The target is a tetrahaem cytochrome domain-containing protein from Sutterellaceae, and the sequence used here may be just one domain of it. The site is formed by two stretches of the chain, each partly helix and partly loop, and the binder is a nanobody (VHH). All structures and binding outcomes below are computed predictions, not measurements.

Target sequence: MTNFKTLAALMMTALMAAGTASAADGKFGADRHAAMGLTCETCHGPDKANPATPDIKTCTQCHNTKDLVEKTKDVKPTNPHVSPHYQDQLDCTNCHYMHGETENFCDQCHQFGFKVP

Starting nanobody: QVQLVESGGGSVQAGGSLRLSCVASGDTISNYNVGWFRQAPGKEREGVAALYIDYVATYYADSVKGRFTVSLDNAKNTVYLQMNSLKPEDTALYYCAAKDSSRPLSLLDPDDAYWGQGTQVTVSA

A model of the two together, with the target as the first chain:
Amino acid sequence: MTNFKTLAALMMTALMAAGTASAADGKFGADRHAAMGLTCETCHGPDKANPATPDIKTCTQCHNTKDLVEKTKDVKPTNPHVSPHYQDQLDCTNCHYMHGETENFCDQCHQFGFKVP
Amino acid sequence: QVQLVESGGGSVQAGGSLRLSCVASGDTISNYNVGWFRQAPGKEREGVAALYIDYVATYYADSVKGRFTVSLDNAKNTVYLQMNSLKPEDTALYYCAAKDSSRPLSLLDPDDAYWGQGTQVTVSA
Repeated sequence: MTNFKTLAALMMTALMAAGTASAADGKFGADRHAAMGLTCETCHGPDKANPATPDIKTCTQCHNTKDLVEKTKDVKPTNPHVSPHYQDQLDCTNCHYMHGETENFCDQCHQFGFKVP
Repeated sequence: QVQLVESGGGSVQAGGSLRLSCVASGDTISNYNVGWFRQAPGKEREGVAALYIDYVATYYADSVKGRFTVSLDNAKNTVYLQMNSLKPEDTALYYCAAKDSSRPLSLLDPDDAYWGQGTQVTVSA
């Protein structure tokens, strides 16, 4: 009887702690943008009931692709912001997840090993 | 220690243009994220535009998007704010602020930034 109630309380506490830990790990891209004074509406548009899905067009309102290509021109083994597949137009969200861990999209087929910020 | 001096303010009629300059001395301006801020009489200071060097990003407030452009001239150690299609609502004292590029420059609270003295922009109807 008491063991079942204790297990249920621990699982509820663990869920709250896990949720709190996710919020405490808020160094994802969206959190970094919020620290600079940007809001959810900056990426998702003004309609909170029907939020836009951000893509490269959203990101390039601030991040210039030509400047990114220049900035990373010396990255080895290749420049992550330009390729024969996409030129400089690969959707940024393939690597730069805003609400989760980033991913190296290229390494689905390659072994470039980029660390995505 | 970087020192910032703004210039290029003045009076113009609505629809006119001005280019503000933020000249840095004592350090290289490209070591900093640089923001333009303005304060109109009776209003709080607001971030207008910013250049984030290490993030390779520019920011503009919604009220100035498409009309204002921030740019960097490394050779002159200067950040510019080109202001086109000016409106009476753009009337304010304009400041540049710089913060070490390794630290975020918040448009809401630019604590620990180096500031210029400001340059007045007045736009008449």

Numbering runs sequentially along each chain, without an antibody scheme. In the starting model, the binder's CDR2 reaches both stretches, touching target Met36 and Leu38 in one, and Cys62, His63, Asp67, Leu68 and Lys71 in the other. CDR3 lies against target Met36 and Gly37. Each trial makes one mutation in the baseline, meaning the best design so far, and is compared with it.

## Trial 1: Aspartate at 55

The first mutation puts aspartate in place of Tyr55 in CDR2. The tyrosine rests against target Met36 and has a backbone hydrogen bond to target His63. Predicted affinity increases, and Asp55 joins the baseline.

The aspartate keeps the hydrogen bond and gives up the Met36 contact, so that packing appears dispensable. No new contact accounts for the gain.

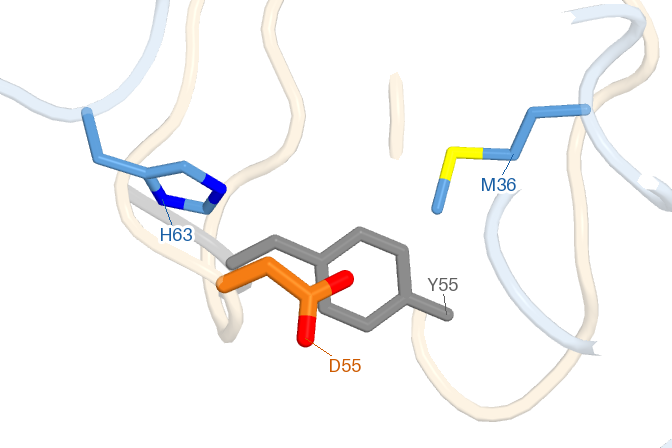
Aspartate (orange) in place of binder Tyr55 (gray), with target Met36 and His63 in blue. The close-ups each come from a single predicted structure, whose polar contacts are dashed; a bond that most other predictions lack is treated as absent in the text.

## Trial 2: Asparagine at 59

Asparagine goes in place of Tyr59, a CDR2 residue that lies against target Leu38. The result is a decrease in predicted affinity, so the tyrosine stays.

Asn59 only grazes target Leu38 and Cys62. In CDR3, Ser106 gains contact with target Met36, but Leu107 loses its backbone hydrogen bond to that residue. A small amide probably cannot replace the broad surface that an aromatic ring offers the target's leucine.

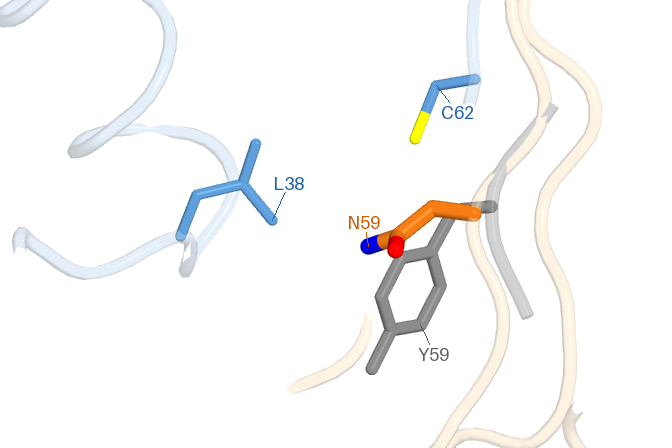
Asparagine in place of binder Tyr59, with target Leu38 and Cys62.

## Trial 3: Tryptophan at 55

Next comes tryptophan in place of binder Asp55, whose one contact is the backbone hydrogen bond to target His63. Predicted affinity is essentially unchanged, and the baseline keeps aspartate.

Tryptophan preserves the bond and also reaches target Pro117. There is evidently room for a large ring here, but the added contact brings no net benefit.

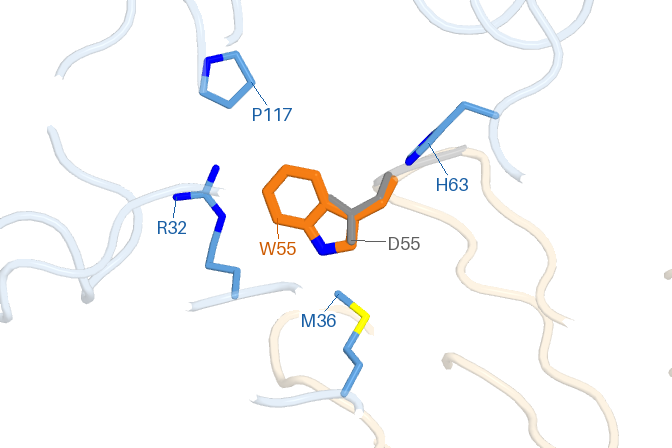
Tryptophan in place of binder Asp55, with target Arg32, Met36, His63 and Pro117.

## Trial 4: Isoleucine at 55

This trial puts isoleucine in place of the same Asp55, again with the backbone bond to target His63 as the existing contact. Predicted affinity decreases, and the mutation is dropped.

Ile55 retains the bond and adds packing against His63, so the contacts do not explain the loss. One possibility is that a side chain branched so near the backbone suits this part of CDR2 poorly.

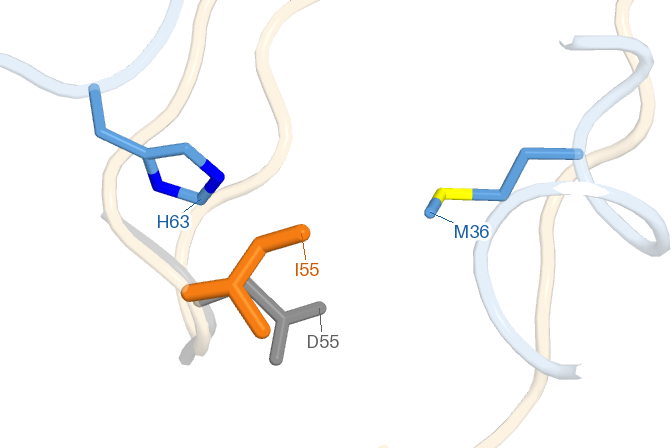
Isoleucine in place of binder Asp55, with target Met36 and His63.

## Trial 5: Aspartate at 106

In CDR3, aspartate goes in place of Ser106, which lightly brushes target Ala35 and Met36. Predicted affinity holds about level, so serine remains.

Asp106 makes similarly faint contact with those two residues and with target Gly37. None of the three is charged, which may be why a carboxylate has little to gain here.

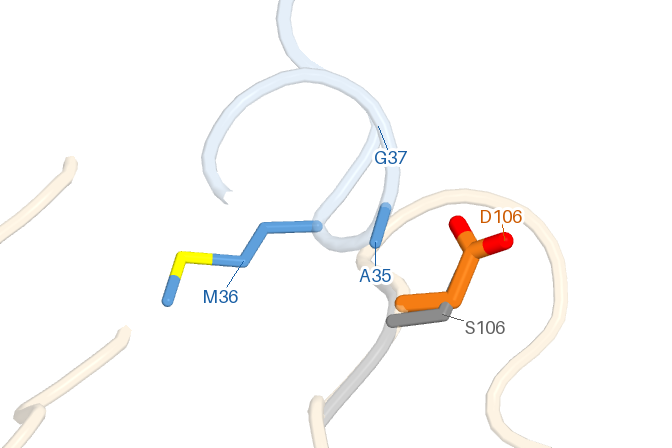
Aspartate in place of binder Ser106, with target Ala35, Met36 and Gly37.

## Trial 6: Isoleucine at 58

The mutation here is isoleucine in place of Thr58, a CDR2 residue whose backbone hydrogen-bonds to the backbone of target Cys62. Predicted affinity increases, giving a baseline with both Asp55 and Ile58.

Isoleucine makes the same bond and no new target contact, leaving the cause uncertain. Both residues are beta-branched and suit an extended backbone. Exchanging the hydroxyl for an ethyl group might improve packing within the nanobody and steady the segment that pairs with Cys62.

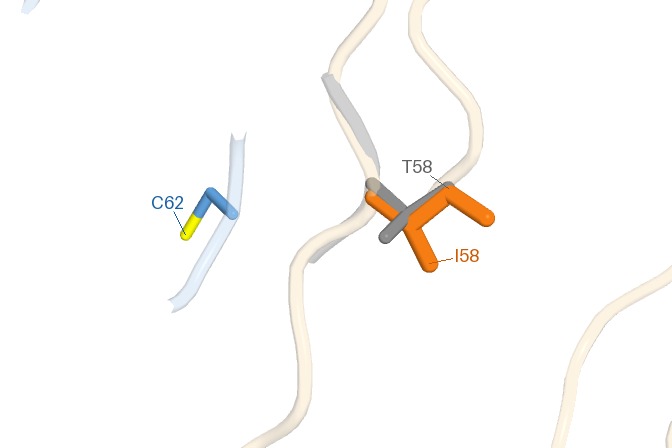
Isoleucine in place of binder Thr58, with target Cys62.

## Trial 7: Aspartate at 105

Aspartate is tried in place of Leu105, a CDR3 residue in only glancing contact with target Met36. With this change predicted affinity decreases, and the leucine is kept.

Asp105 finds no stable partner on the target, and the nanobody shifts position. Binder Leu107 loses its backbone bond to target Met36, while binder Leu108 comes away from target Gly37. The leucine at 105 may help shape CDR3 so that its neighbors can make these contacts.

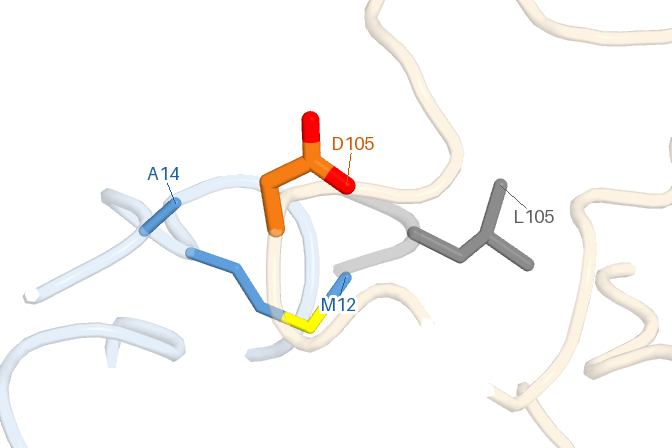
Aspartate in place of binder Leu105, with the previous binder overlaid on the new pose and target Met12 and Ala14 drawn.

## Trial 8: Glycine at 56

Glycine goes in place of Val56 in CDR2. The valine has a backbone hydrogen bond to target His63 and sits against target Asp67, Leu68 and Lys71. Predicted affinity decreases sharply, so Val56 stays.

The variant cannot be placed on the target with confidence, so its contacts are unknown. Glycine removes the side chain that meets the target helix and makes the backbone more flexible, and either effect could contribute.

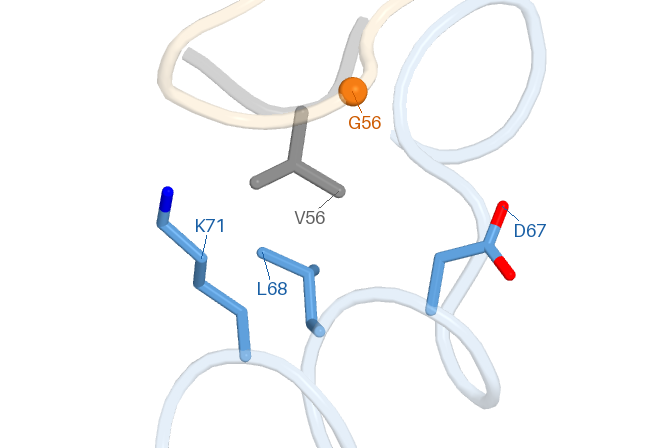
Glycine in place of binder Val56, overlaid on the earlier design's pose, with target Asp67, Leu68 and Lys71.

## Trial 9: Arginine at 52

This trial puts arginine in place of Tyr52, a CDR2 residue that leans on target Met36. There is a large decrease in predicted affinity, and the baseline is unchanged.

No reliable binding arrangement emerges for this variant either. A long, positively charged side chain may be hard to accommodate beside Met36, particularly with target Arg32 nearby, but that is conjecture.

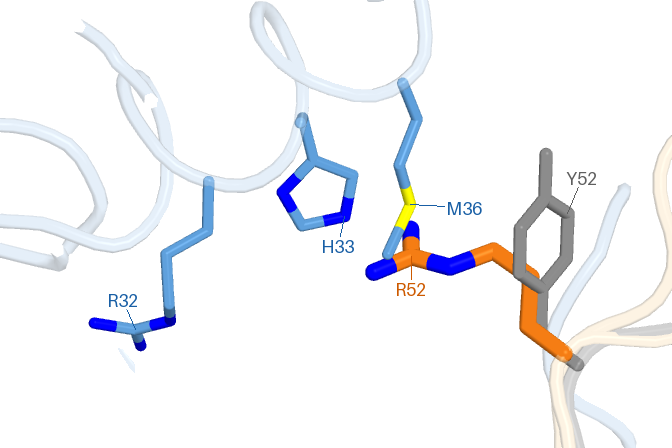
Arginine in place of binder Tyr52, overlaid on the earlier design's pose, with target Arg32, His33 and Met36.

## Trial 10: Threonine at 59

Threonine is introduced in place of binder Tyr59, the residue resting on target Leu38. Predicted affinity decreases steeply, and the mutation is discarded.

Thr59 still contacts Leu38, so simply reaching that residue is not enough. The extent and shape of the contact probably matter, and a short, branched side chain is a poor copy of a flat ring.

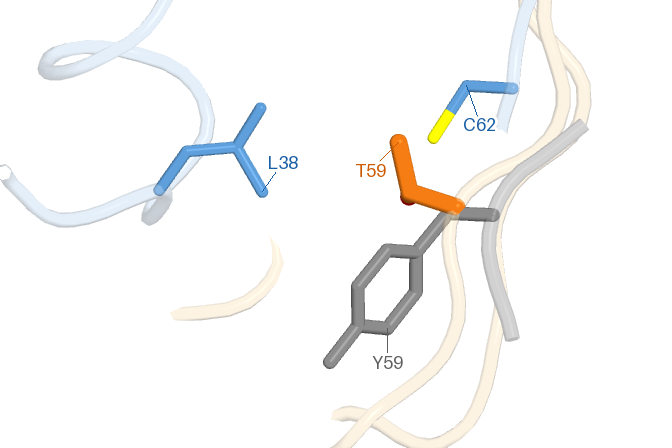
Threonine in place of binder Tyr59, with target Leu38 and Cys62.

## Trial 11: Tyrosine at 55

Tyrosine in place of binder Asp55 restores the starting residue, now alongside Ile58. The aspartate's contact is its backbone bond to target His63. Predicted affinity decreases, so Asp55 is retained.

Tyrosine keeps that bond and recovers its packing against target Met36. This agrees with the first trial: aspartate is preferred to tyrosine with either residue at 58. Size alone is an unlikely explanation, since tryptophan is tolerated.

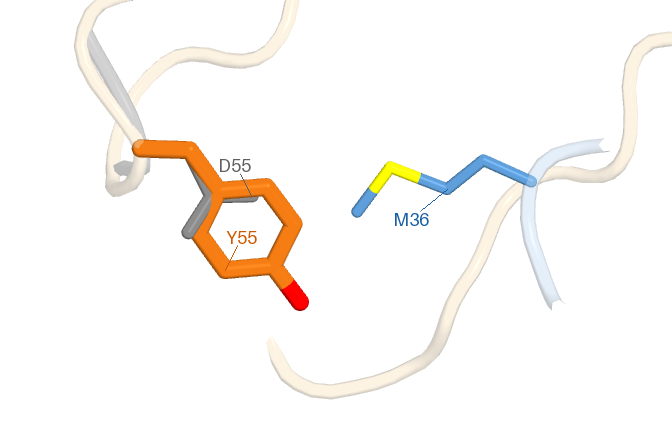
Tyrosine in place of binder Asp55, with target Met36.

## Trial 12: Aspartate at 52

Aspartate goes in place of binder Tyr52, which lies against target Met36. Predicted affinity comes out about the same, and the baseline keeps tyrosine.

The nanobody now docks differently, with Asp52 forming a salt bridge to target Lys71. That pairing may offset whatever is lost in the rearrangement. Because the pose differs, the result says little about how aspartate would fit the original one.

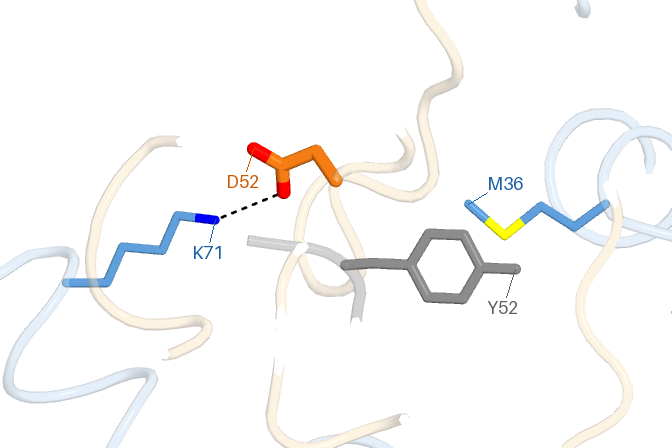
Aspartate in place of binder Tyr52, with target Met36 and Lys71.

## Trial 13: Serine at 105

Back in CDR3, serine is tried in place of Leu105, which just skims target Met36. The decrease in predicted affinity is large, and Leu105 stays.

Ser105 has no persistent target contact. Binder Ser106 gains packing against Met36, but the bond from binder Leu107 to Met36 disappears, as does the contact between binder Leu108 and target Gly37. Aspartate causes the same two losses, which points to the missing leucine, more than to charge, as the likely cause.

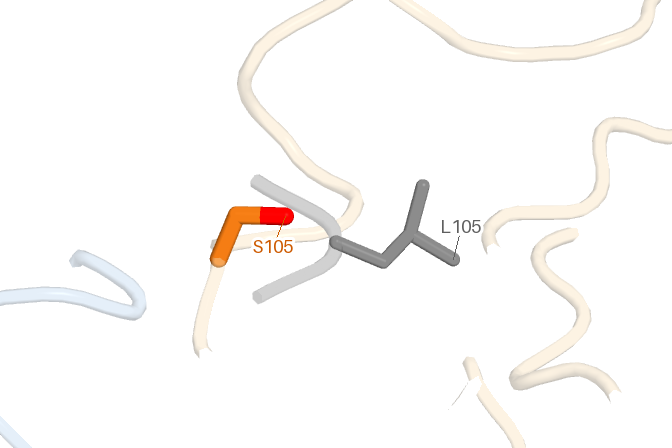
Serine in place of binder Leu105, with the previous binder overlaid on the new pose and no target residue near enough to draw.

## Trial 14: Arginine at 59

The mutation is arginine in place of binder Tyr59, the packing partner of target Leu38. Predicted affinity decreases greatly, leaving the baseline as it is.

Arg59 lies against Leu38 and adds a hydrogen bond to the backbone of target Met36. Binder Ser106 also gains contact with Met36, while binder Leu107 loses its backbone bond there. Arginine may compete with Leu107 for that backbone, although the loss of the aromatic ring is what all three replacements at 59 share.

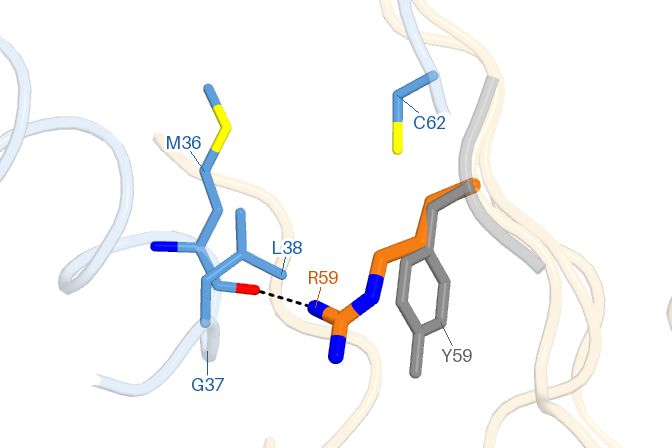
Arginine in place of binder Tyr59, with target Met36, Gly37, Leu38 and Cys62.

## Trial 15: Asparagine at 52

Asparagine goes in place of binder Tyr52, whose contact is with target Met36. Predicted affinity increases greatly, and Asn52 enters the baseline.

The asparagine itself hardly meets Met36, but other contacts change. Binder Tyr59 now lies against Met36, and framework Asp62 hydrogen-bonds to target Thr39, though it also approaches the like-charged target Glu41. Binder Ala57 loses its contact with target Cys62. A small, neutral residue at 52 plausibly lets the nanobody settle more favorably. That would fit with long, charged arginine faring badly and with small, charged aspartate giving a different pose without a gain.

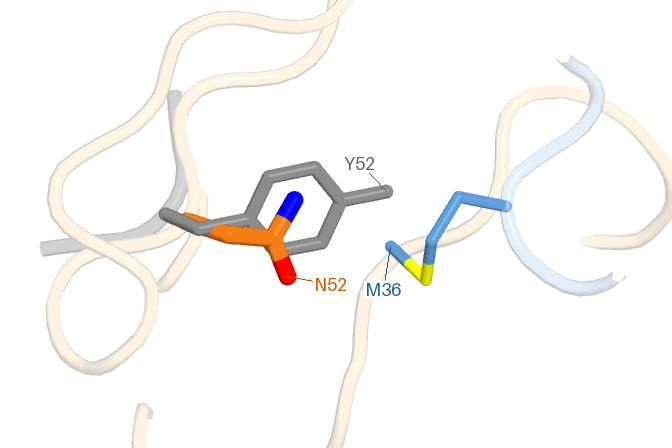
Asparagine in place of binder Tyr52, with the previous binder overlaid on the new pose and target Met36 drawn.

## The resulting design and what the predictions favor

The best design carries Asn52, Asp55 and Ile58. Its predicted affinity is far higher than that of the starting nanobody, and its interface is modelled with confidence.

Final nanobody: QVQLVESGGGSVQAGGSLRLSCVASGDTISNYNVGWFRQAPGKEREGVAALNIDDVAIYYADSVKGRFTVSLDNAKNTVYLQMNSLKPEDTALYYCAAKDSSRPLSLLDPDDAYWGQGTQVTVSA

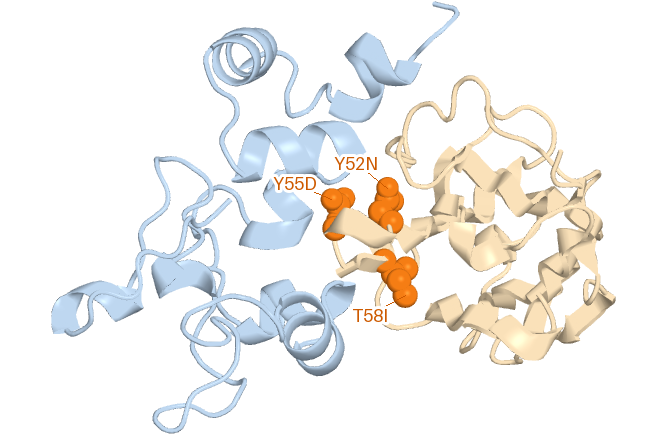
The whole final complex, with the target pale blue, the binder pale orange and the side chains that differ from the start as orange spheres.

The predictions favor a binder that holds both stretches of the site through backbone hydrogen bonds supported by nonpolar packing. In CDR2, Asp55 and Val56 bond to target His63, Ile58 pairs with target Cys62, and Asp54 adds a salt bridge to target Lys71. In CDR3, Pro104, Ser106, Leu107 and Leu108 cover target Ala35 through Gly37. The framework contributes too, with Asp62 bonding to target Thr39 and Thr42, and Lys65 to target Thr42 and Gln61.

Among the binder positions tested, the predictions favor keeping valine at 56 against the target helix, tyrosine at 59 over target Met36 and Leu38, and leucine at 105, apparently to support CDR3. They prefer small, neutral asparagine at 52 and nonpolar isoleucine at 58. Aspartate suits 55, with tryptophan about equal, and 106 accepts serine or aspartate. The changes to avoid, on these predictions, are arginine at 52, tyrosine or isoleucine at 55, glycine at 56, polar nonaromatic residues at 59 and small polar residues at 105.